Q: The target is a thioredoxin family protein from Actinomycetota, possibly a single domain of it: MHEVTKDNFRELVSEGTTLVDMWGPDCTTCLALMPDVERIAEEKQDVKVVTLEAPKARRLCMELKVMGLPAFLLFRDGEEVSRLAGPSLSAPALQEWLDENLKEVS

The starting nanobody, numbered sequentially rather than by an antibody scheme, is: QVQLQESGGGLVQAGGSLRLSCKASGITLDDLLMTWYRQAPGKERELVALIDDEGDTLTVDSVKGRFTISRDNVQNTVYLEMNNLKPEDTAVYYCNARNFFSAESYWGQGTQVTVSS

A model of the two together, with the target as the first chain:
Amino acid sequence: MHEVTKDNFRELVSEGTTLVDMWGPDCTTCLALMPDVERIAEEKQDVKVVTLEAPKARRLCMELKVMGLPAFLLFRDGEEVSRLAGPSLSAPALQEWLDENLKEVS
Amino acid sequence: QVQLQESGGGLVQAGGSLRLSCKASGITLDDLLMTWYRQAPGKERELVALIDDEGDTLTVDSVKGRFTISRDNVQNTVYLEMNNLKPEDTAVYYCNARNFFSAESYWGQGTQVTVSS
């Protein structure tokens, strides 16, 4: 997985389909999901998976309206098309949401 | 116990101004992200403005230039200054407080703003 920052975020989501994993060091659920996010990145060749450490990108998070974690944003050609967020996110819920949104693109 | 209490709403003619207040008790606002939302009848609650613990702000385009969010940590209060009010600004206004990036937040009870022609 590729870590992005506030400085390269817009470039990295500008083309293709990108799943953005918003995380923070104090977000236990975020950290618990990382192995599953890594597995998804290896399995889904048509989706670029990137991570963003949200506390290091406060202004960007405000502009994206990401105020709480965990949060996953799905971008297509630079535009957000879906998001999944909430305190009780599970790996199956993440997988199901991603599969549904990738199916809708075709 | 944590409480957020909004005040300052009321009936105002179009073009008028109001200042909403959100006073907290049971929690200090110093380290919190504070947000104003609004909900018009039959519509979903929508973001209006936010201010973080460092004083950085964001205001949505529909009210940009007309609404200003500010905070006074000494008085444990957040404000929404609303100018050039329009009938479409009619809604119940809610304040919300959270630690930035936490999962949990607190809501106030809301204050009604009604803008007549």
């Amino acid at each position: 997985m590729h870590e992005v920052t506030k400085d390269n975020f817009r470039e990295l989501v500008s083309e293709g389909t990108t799943l953005v994993d918003m995380w923070g060091p104090d977000c236990t659920t975020c950290l618990a999901l990382m192995p599953d996010v890594e597995r998804i990145a290896e399995e889904k060749q048509d989706v670029k998976v990137v991570t963003l450490e949200a506390p290091k990108a406060r202004r960007l998070c405000m502009e994206l309206k990401v105020m709480g974690l965990p949060a996953f944003l799905l971008f297509r050609d630079g535009e957000e098309v879906s998001r999944l967020a909430g305190p009780s996110l599970s790996a199956p819920a993440l997988q199901e949401w991603l599969d549904e949104n990738l199916k809708e693109v075709s | 116990q944590v409480q957020l209490q909004e005040s300052g709403g009321g009936l105002v003619q179009a073009g008028g101004s109001l200042r909403l207040s959100c006073k907290a008790s049971g929690i200090t606002l110093d380290d919190l992200l504070m947000t104003w939302y609004r909900q018009a009848p039959g519509k979903e609650r929508e973001l209006v403005a936010l201010i973080d613990d460092e004083g950085d702000t964001l205001t949505v385009d529909s009210v940009k230039g007309r609404f200003t969010i500010s905070r006074d940590n000494v008085q444990n209060t957040v404000y929404l200054e609303m100018n050039n009010l329009k009938p479409e600004d009619t809604a119940v206004y809610y304040c919300n407080a959270r630690n930035f990036f936490s999962a949990e937040s607190y809501w106030g009870q809301g204050t009604q703003v009604t803008v007549s022609s």

A: All structures and binding changes here come from computational prediction, not measurement.

Q: Is the nanobody variant E54→W/R98→N predicted to bind worse than the starting design, our reference?

A: Yes, far worse. In the reference, binder E54 in CDR2 grazes target R58, and R98 in CDR3 rests against target M67. The variant has no reliable pose, so whether the bulky tryptophan or the shortened side chain at 98 is responsible remains open.

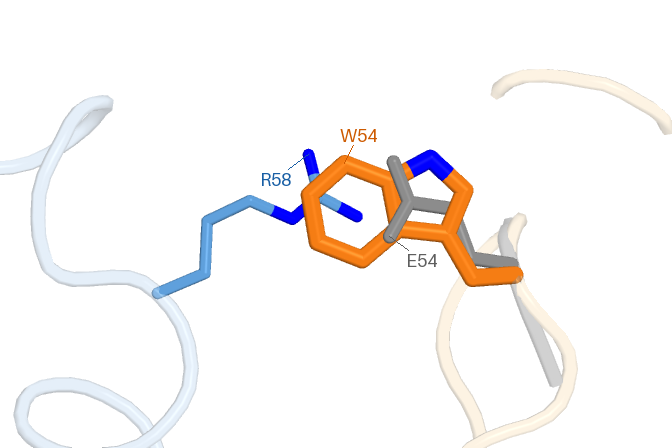
E54→W near target R58, overlaid on the reference pose, with the old side chain gray, the new one orange and target residues blue. Dashes in these pictures mark polar contacts in a single prediction; some don't hold up in repeat predictions, and the text doesn't count them.

Q: What is the predicted verdict on N99→H/F101→Y: a help, a hindrance or neither?

A: A hindrance. Binder F101 in CDR3 nestles among target A54, P55, R58, C61 and L69, with backbone hydrogen bonds to M67 and L69. Tyrosine keeps that seat and bonds to target A54's backbone, but loses the L69 bond. H99 gives up a faint touch on target M67. Although binder E54 gains a salt bridge to target R58, D56 and F100 leave target M62, and F100 also leaves M67. The lost packing may outweigh the polar gains.

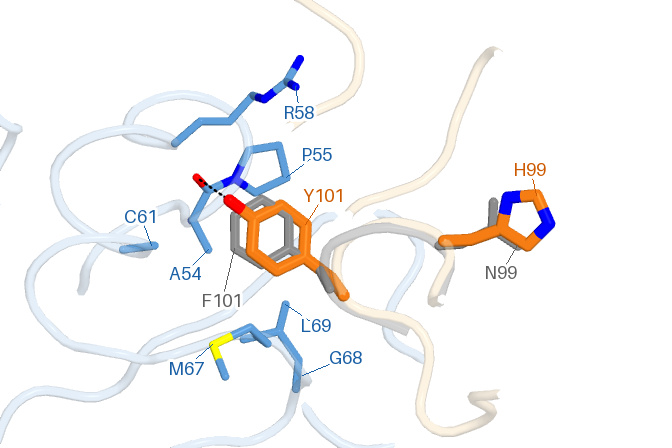
F101→Y and N99→H with target A54, P55, R58, C61, M67 and L69.

Q: Briefly: T57→S/S102→L and predicted binding?

A: It impairs it. Binder position 57 hydrogen-bonds to target R59 through the backbone, which serine preserves. Leucine at 102 only skims target M67, G68 and L69, as serine did. Binder D56 loses contact with target M62, but otherwise the contacts explain little.

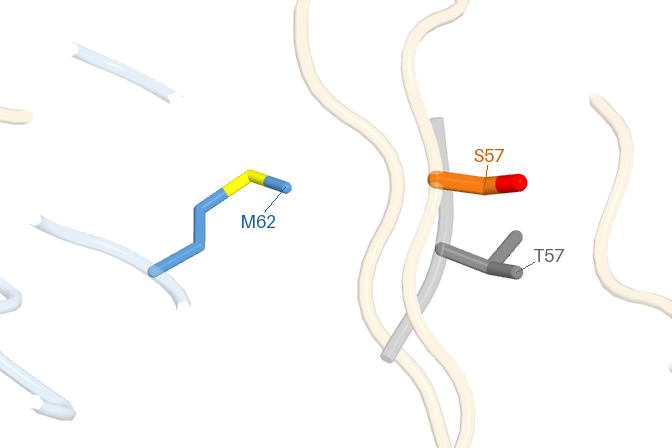
T57→S beside target M62.

Q: In what direction, if any, would D52→R/T57→K move predicted binding?

A: Sharply downward, with no dependable pose. Binder D52 in CDR2 formed a salt bridge with target R58, and T57 bonded to target R59. Placing positive side chains beside these arginines plausibly turns attraction into repulsion.

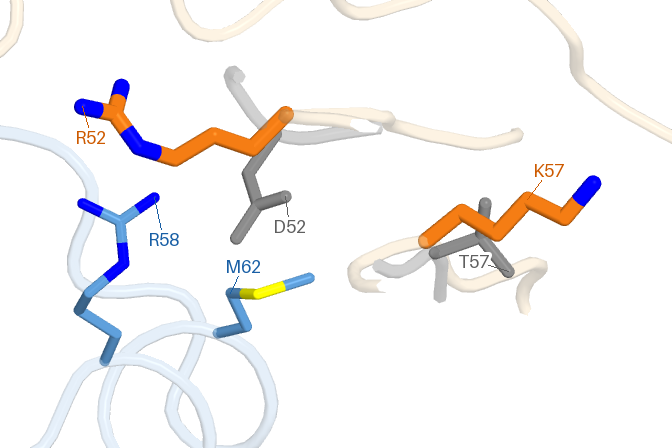
D52→R and T57→K overlaid on the reference pose, with target R58 and M62.

Q: Is D52→Y/S102→A bad news for binding?

A: Yes, predicted binding suffers badly, and the placement is uncertain. Tyrosine cannot replace the aspartate's charge pairing with target R58. That seems a likelier cause than trimming binder S102, which only skimmed the target, though neither mutation is tested alone.

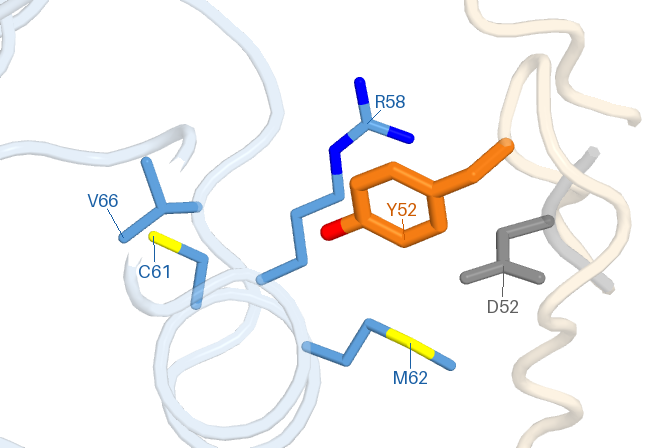
D52→Y with target R58, C61, M62 and V66.

Q: Would swapping the reference for D53→S/F100→V improve predicted binding?

A: No, it is a major setback, without a trustworthy pose. Binder D53 also formed a salt bridge with target R58, while F100 covered target R58, M62 and M67. Serine has no charge and valine much less reach, so either loss could matter.

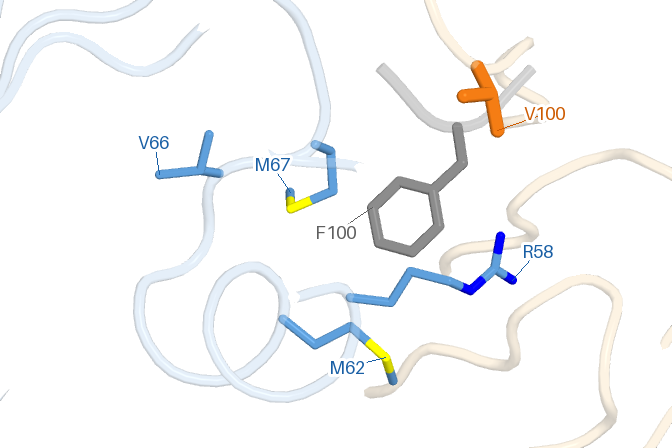
F100→V overlaid on the reference pose, with target R58, M62, V66 and M67.

Q: Is L50→M/D52→E expected to bind worse than the reference?

A: No, it is about equivalent, and the reference stays. Glutamate keeps the salt bridge to target R58 and also reaches M62, which binder D56 releases. At 50 in CDR2, methionine retains leucine's contact with target M62 but not M67. Keeping an acid at 52 apparently matters more than its length.

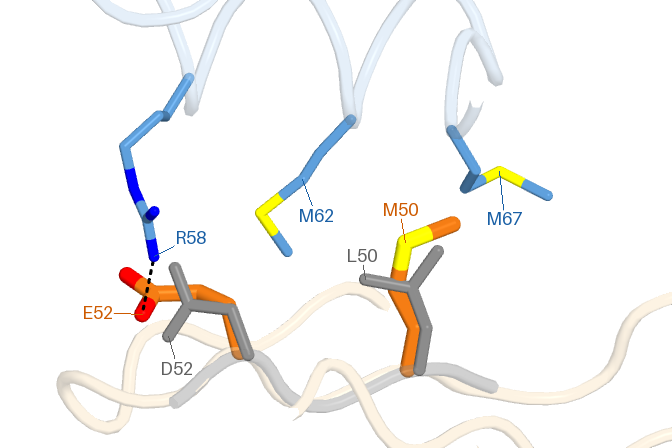
D52→E and L50→M with target R58, M62 and M67.

Q: How do the predictions judge E54→P/R98→E/F101→L?

A: A severe hindrance, with no settled pose. Proline constrains CDR2 where E54 grazed target R58, glutamate reverses the charge lying against target M67, and leucine removes the ring seated between target P55 and L69. Any of these could contribute.

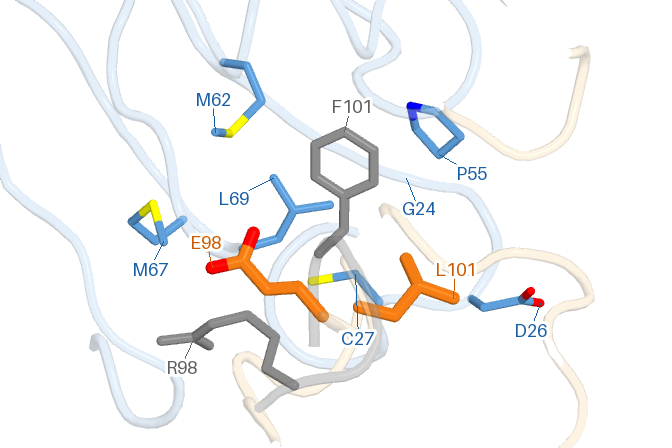
F101→L and R98→E with target residues including P55, M62, M67 and L69.

Q: And N99→K/F100→W, in brief?

A: It improves predicted binding and becomes the reference. Tryptophan keeps phenylalanine's contacts with target R58, M62 and M67, adds C61, and hydrogen-bonds to the backbone of V66. Binder E54 gains a salt bridge to target R58, and R98 reaches target G68. Lysine has no lasting contact where asparagine brushed target M67. The larger ring, with its NH donor, is the likelier contributor, but it is not isolated.

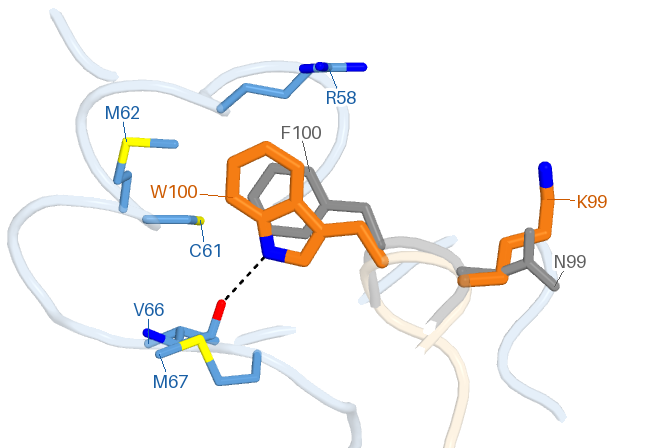
F100→W and N99→K with target R58, C61, M62, V66 and M67.

Q: Which way, if any, would L33→F/R98→K/W100→F shift predicted binding?

A: Steeply downward, leaving no credible pose. Binder L33 in CDR1, R98 and W100 all lay against target M67, so its surroundings change together. Phenylalanine at 100 supported a pose in the starting design, which suggests that undoing the tryptophan is not the whole explanation.

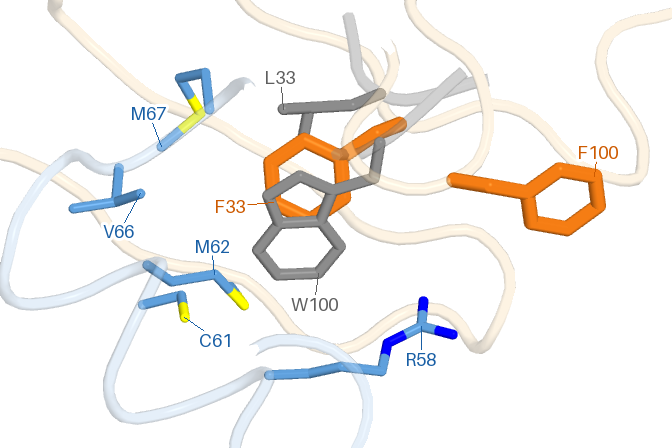
W100→F and L33→F with target R58, C61, M62, V66 and M67.

Q: Does D52→N/D53→A spell trouble?

A: Yes, predicted binding drops heavily, and no clear pose emerges. Both aspartates paired with target R58, and D52 also touched target M62. Asparagine nearly preserves the shape, but neither replacement is charged, pointing to lost electrostatic attraction.

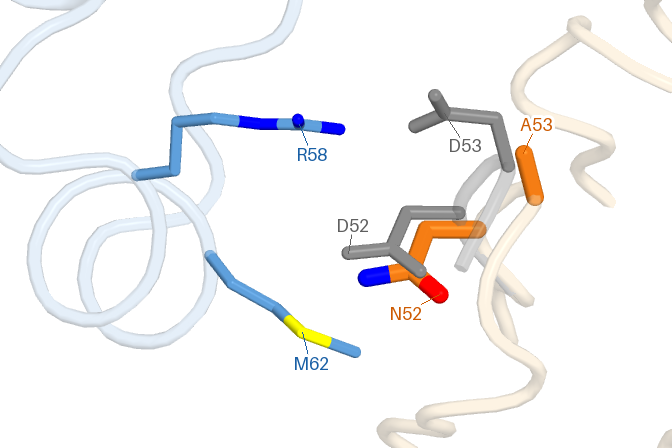
D52→N and D53→A with target R58 and M62.

Q: Would trading the reference for E54→D/T57→I strengthen modelled binding?

A: Yes, it is an improvement, and both mutations carry forward. The shorter acid still pairs with target R58, and isoleucine keeps the backbone bond to target R59. Binder L58 shifts from target E63 to K65, D56 loses packing against target R59, and W100 loses its bond to target V66. These contacts do not readily explain the gain, but that V66 bond appears dispensable.

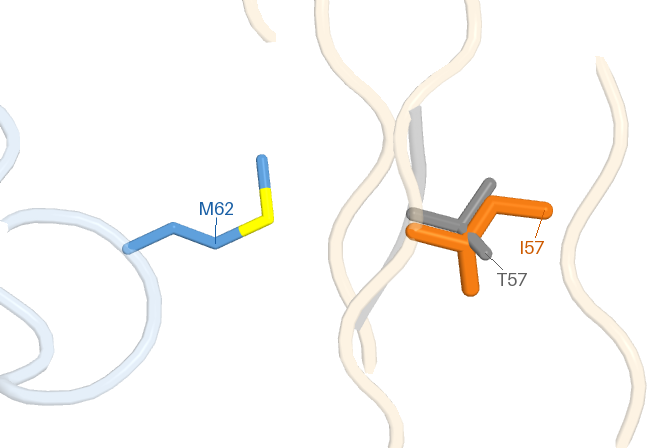
T57→I beside target M62.

Q: Is D52→N/W100→F computed to bind worse than this reference?

A: Yes, much worse. Asparagine trades the salt bridge to target R58 for a hydrogen bond and loses target M62. Phenylalanine touches target R58, M62 and M67 as tryptophan did, while binder L58 leaves target K65. A neutral hydrogen bond seems a poor substitute for charge, although the smaller ring may also cost something.

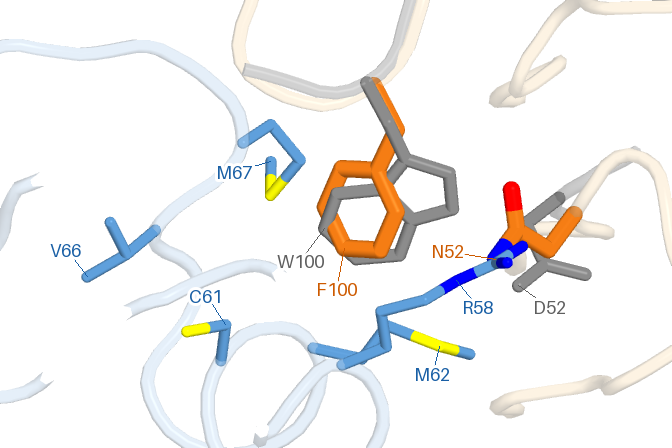
W100→F and D52→N with target R58, C61, M62, V66 and M67.

Q: Is L50→Y/D53→E predicted to help, hinder or do neither?

A: It hinders greatly. Tyrosine keeps leucine's contacts with target M62 and M67 and adds a hydrogen bond to M62's backbone, while glutamate still pairs with target R58. However, binder D54 loses its salt bridge to target R58, and I57 its bond to target R59. The larger side chains may push CDR2 out of position.

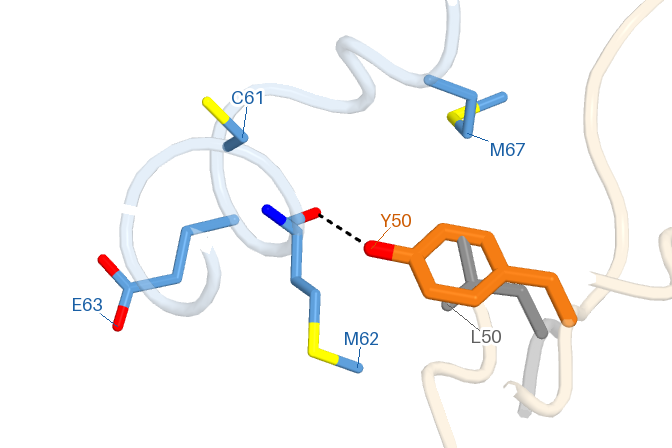
L50→Y with target C61, M62, E63 and M67.

Q: In short: L33→N/I57→L and expected binding?

A: No appreciable effect, so the reference stands. Asparagine only brushes target M67, where leucine sat against it, and position 57 keeps its backbone bond to target R59. Close packing from binder position 33 therefore looks optional.

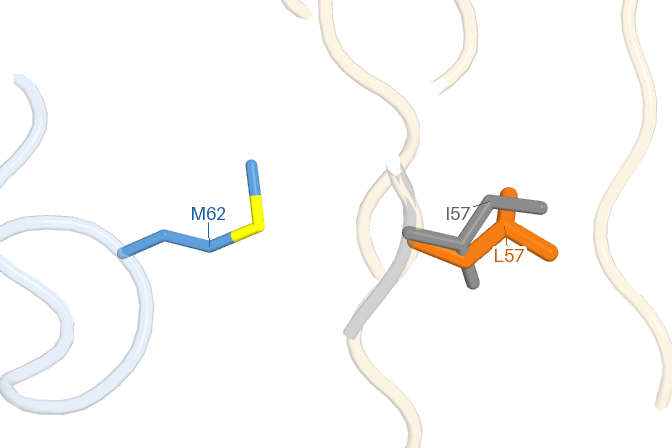
I57→L beside target M62.

Q: Where would D52→Y/K99→F take predicted binding?

A: Far downward, with no reliable placement. Binder K99 only grazed target M67, whereas D52 paired with target R58 and touched M62. Tyrosine at 52 has now fared badly alongside different mutations, strengthening the suspicion that the acid is needed.

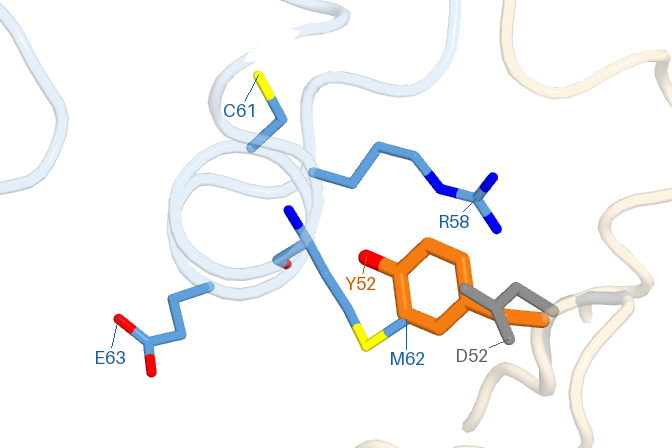
D52→Y overlaid on the reference pose, with target R58, C61, M62 and E63.

Q: Is L58→F/W100→E unwelcome news?

A: Yes, modelled binding suffers greatly. Glutamate forms a salt bridge with target R58 but abandons the methionines M62 and M67 that tryptophan covered. Binder F58 keeps target M62 and exchanges K65 for E63, while binder D56 loses target M62. Extra charge apparently cannot make up for uncovering this hydrophobic surface.

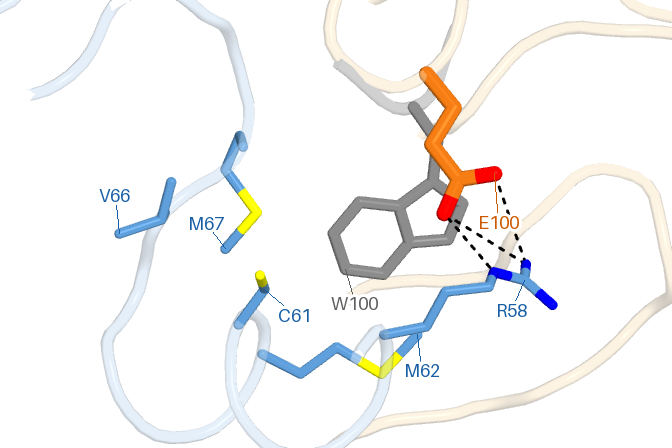
W100→E with target R58, C61, M62, V66 and M67.

Q: Would replacing the reference with L50→I/S102→G/S105→Q improve predicted binding?

A: Yes, and it becomes the reference. Isoleucine keeps leucine's contacts with target M62 and M67. Glycine skims target M67 and G68 but no longer L69, and position 105 in CDR3 makes no consistent contact either way. Binder R98 leaves target G68, A103 leaves target P87, and F101 loses its backbone bond to target L69. Glycine might let the loop relax, but the contacts do not account for the gain.

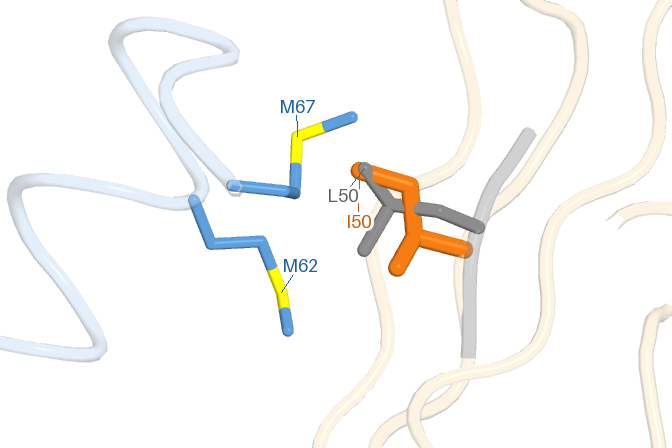
L50→I with target M62 and M67.

Q: Is D52→V/F101→M predicted to bind worse than the reference?

A: Yes, far worse. Valine touches target R58 and M62 but cannot form the salt bridge. Methionine keeps target A54, C61 and L69 and lies along V66, M67 and G68, but loses the ring's contacts with P55 and R58 and the backbone bond to M67. Binder W100 also leaves target M67, and L58 moves from target K65 to E63. Losing either the acid or the ring could be responsible.

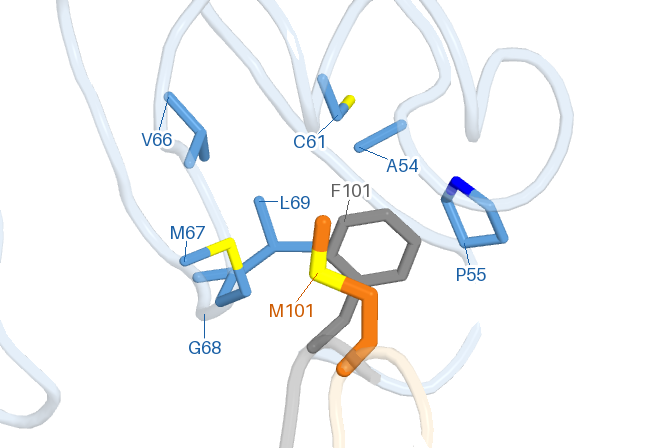
F101→M with target A54, P55, C61, V66, M67, G68 and L69.

Q: Which design is best overall?

A: The one carrying L50→I/E54→D/T57→I/N99→K/F100→W/S102→G/S105→Q. It has a confidently modelled interface and is predicted to bind far better than the start: QVQLQESGGGLVQAGGSLRLSCKASGITLDDLLMTWYRQAPGKERELVAIIDDDGDILTVDSVKGRFTISRDNVQNTVYLEMNNLKPEDTAVYYCNARKWFGAEQYWGQGTQVTVSS

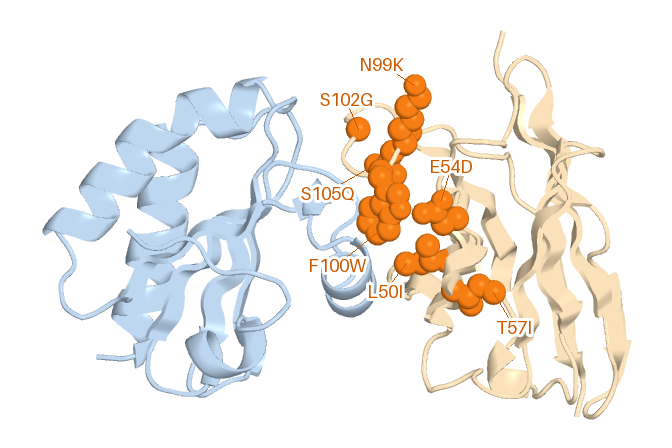
The final complex, with the target pale blue, the binder pale orange and side chains that differ from the start as orange spheres.

Q: What does this target want from a binder?

A: The predictions favor an acidic CDR2 facing the target's helical arginines: binder D52, D53 and D54 pair with R58, and D56 with R59. Glutamate appears tolerable at 52, but every variant without an acid there fares far worse.

They also favor hydrophobic cover for target M62 and M67, with a large aromatic at binder position 100, tryptophan in the best design, and an aliphatic residue at 50. Binder L58 and framework L47 extend the contact to target K65. Binder 101 is best left as phenylalanine, seated among target A54, P55, R58, C61 and L69. Isoleucine or leucine suits 57, whose backbone bonds to target R59, and arginine is the safest choice at 98, against target M67.

Since mutations always come in groups, individual effects remain inferences. With that caveat, the predictions advise against positive charge beside the target's arginines, neutralizing binder 52 or 53, crowding position 50, and giving up the rings at 100 and 101, even for a new salt bridge.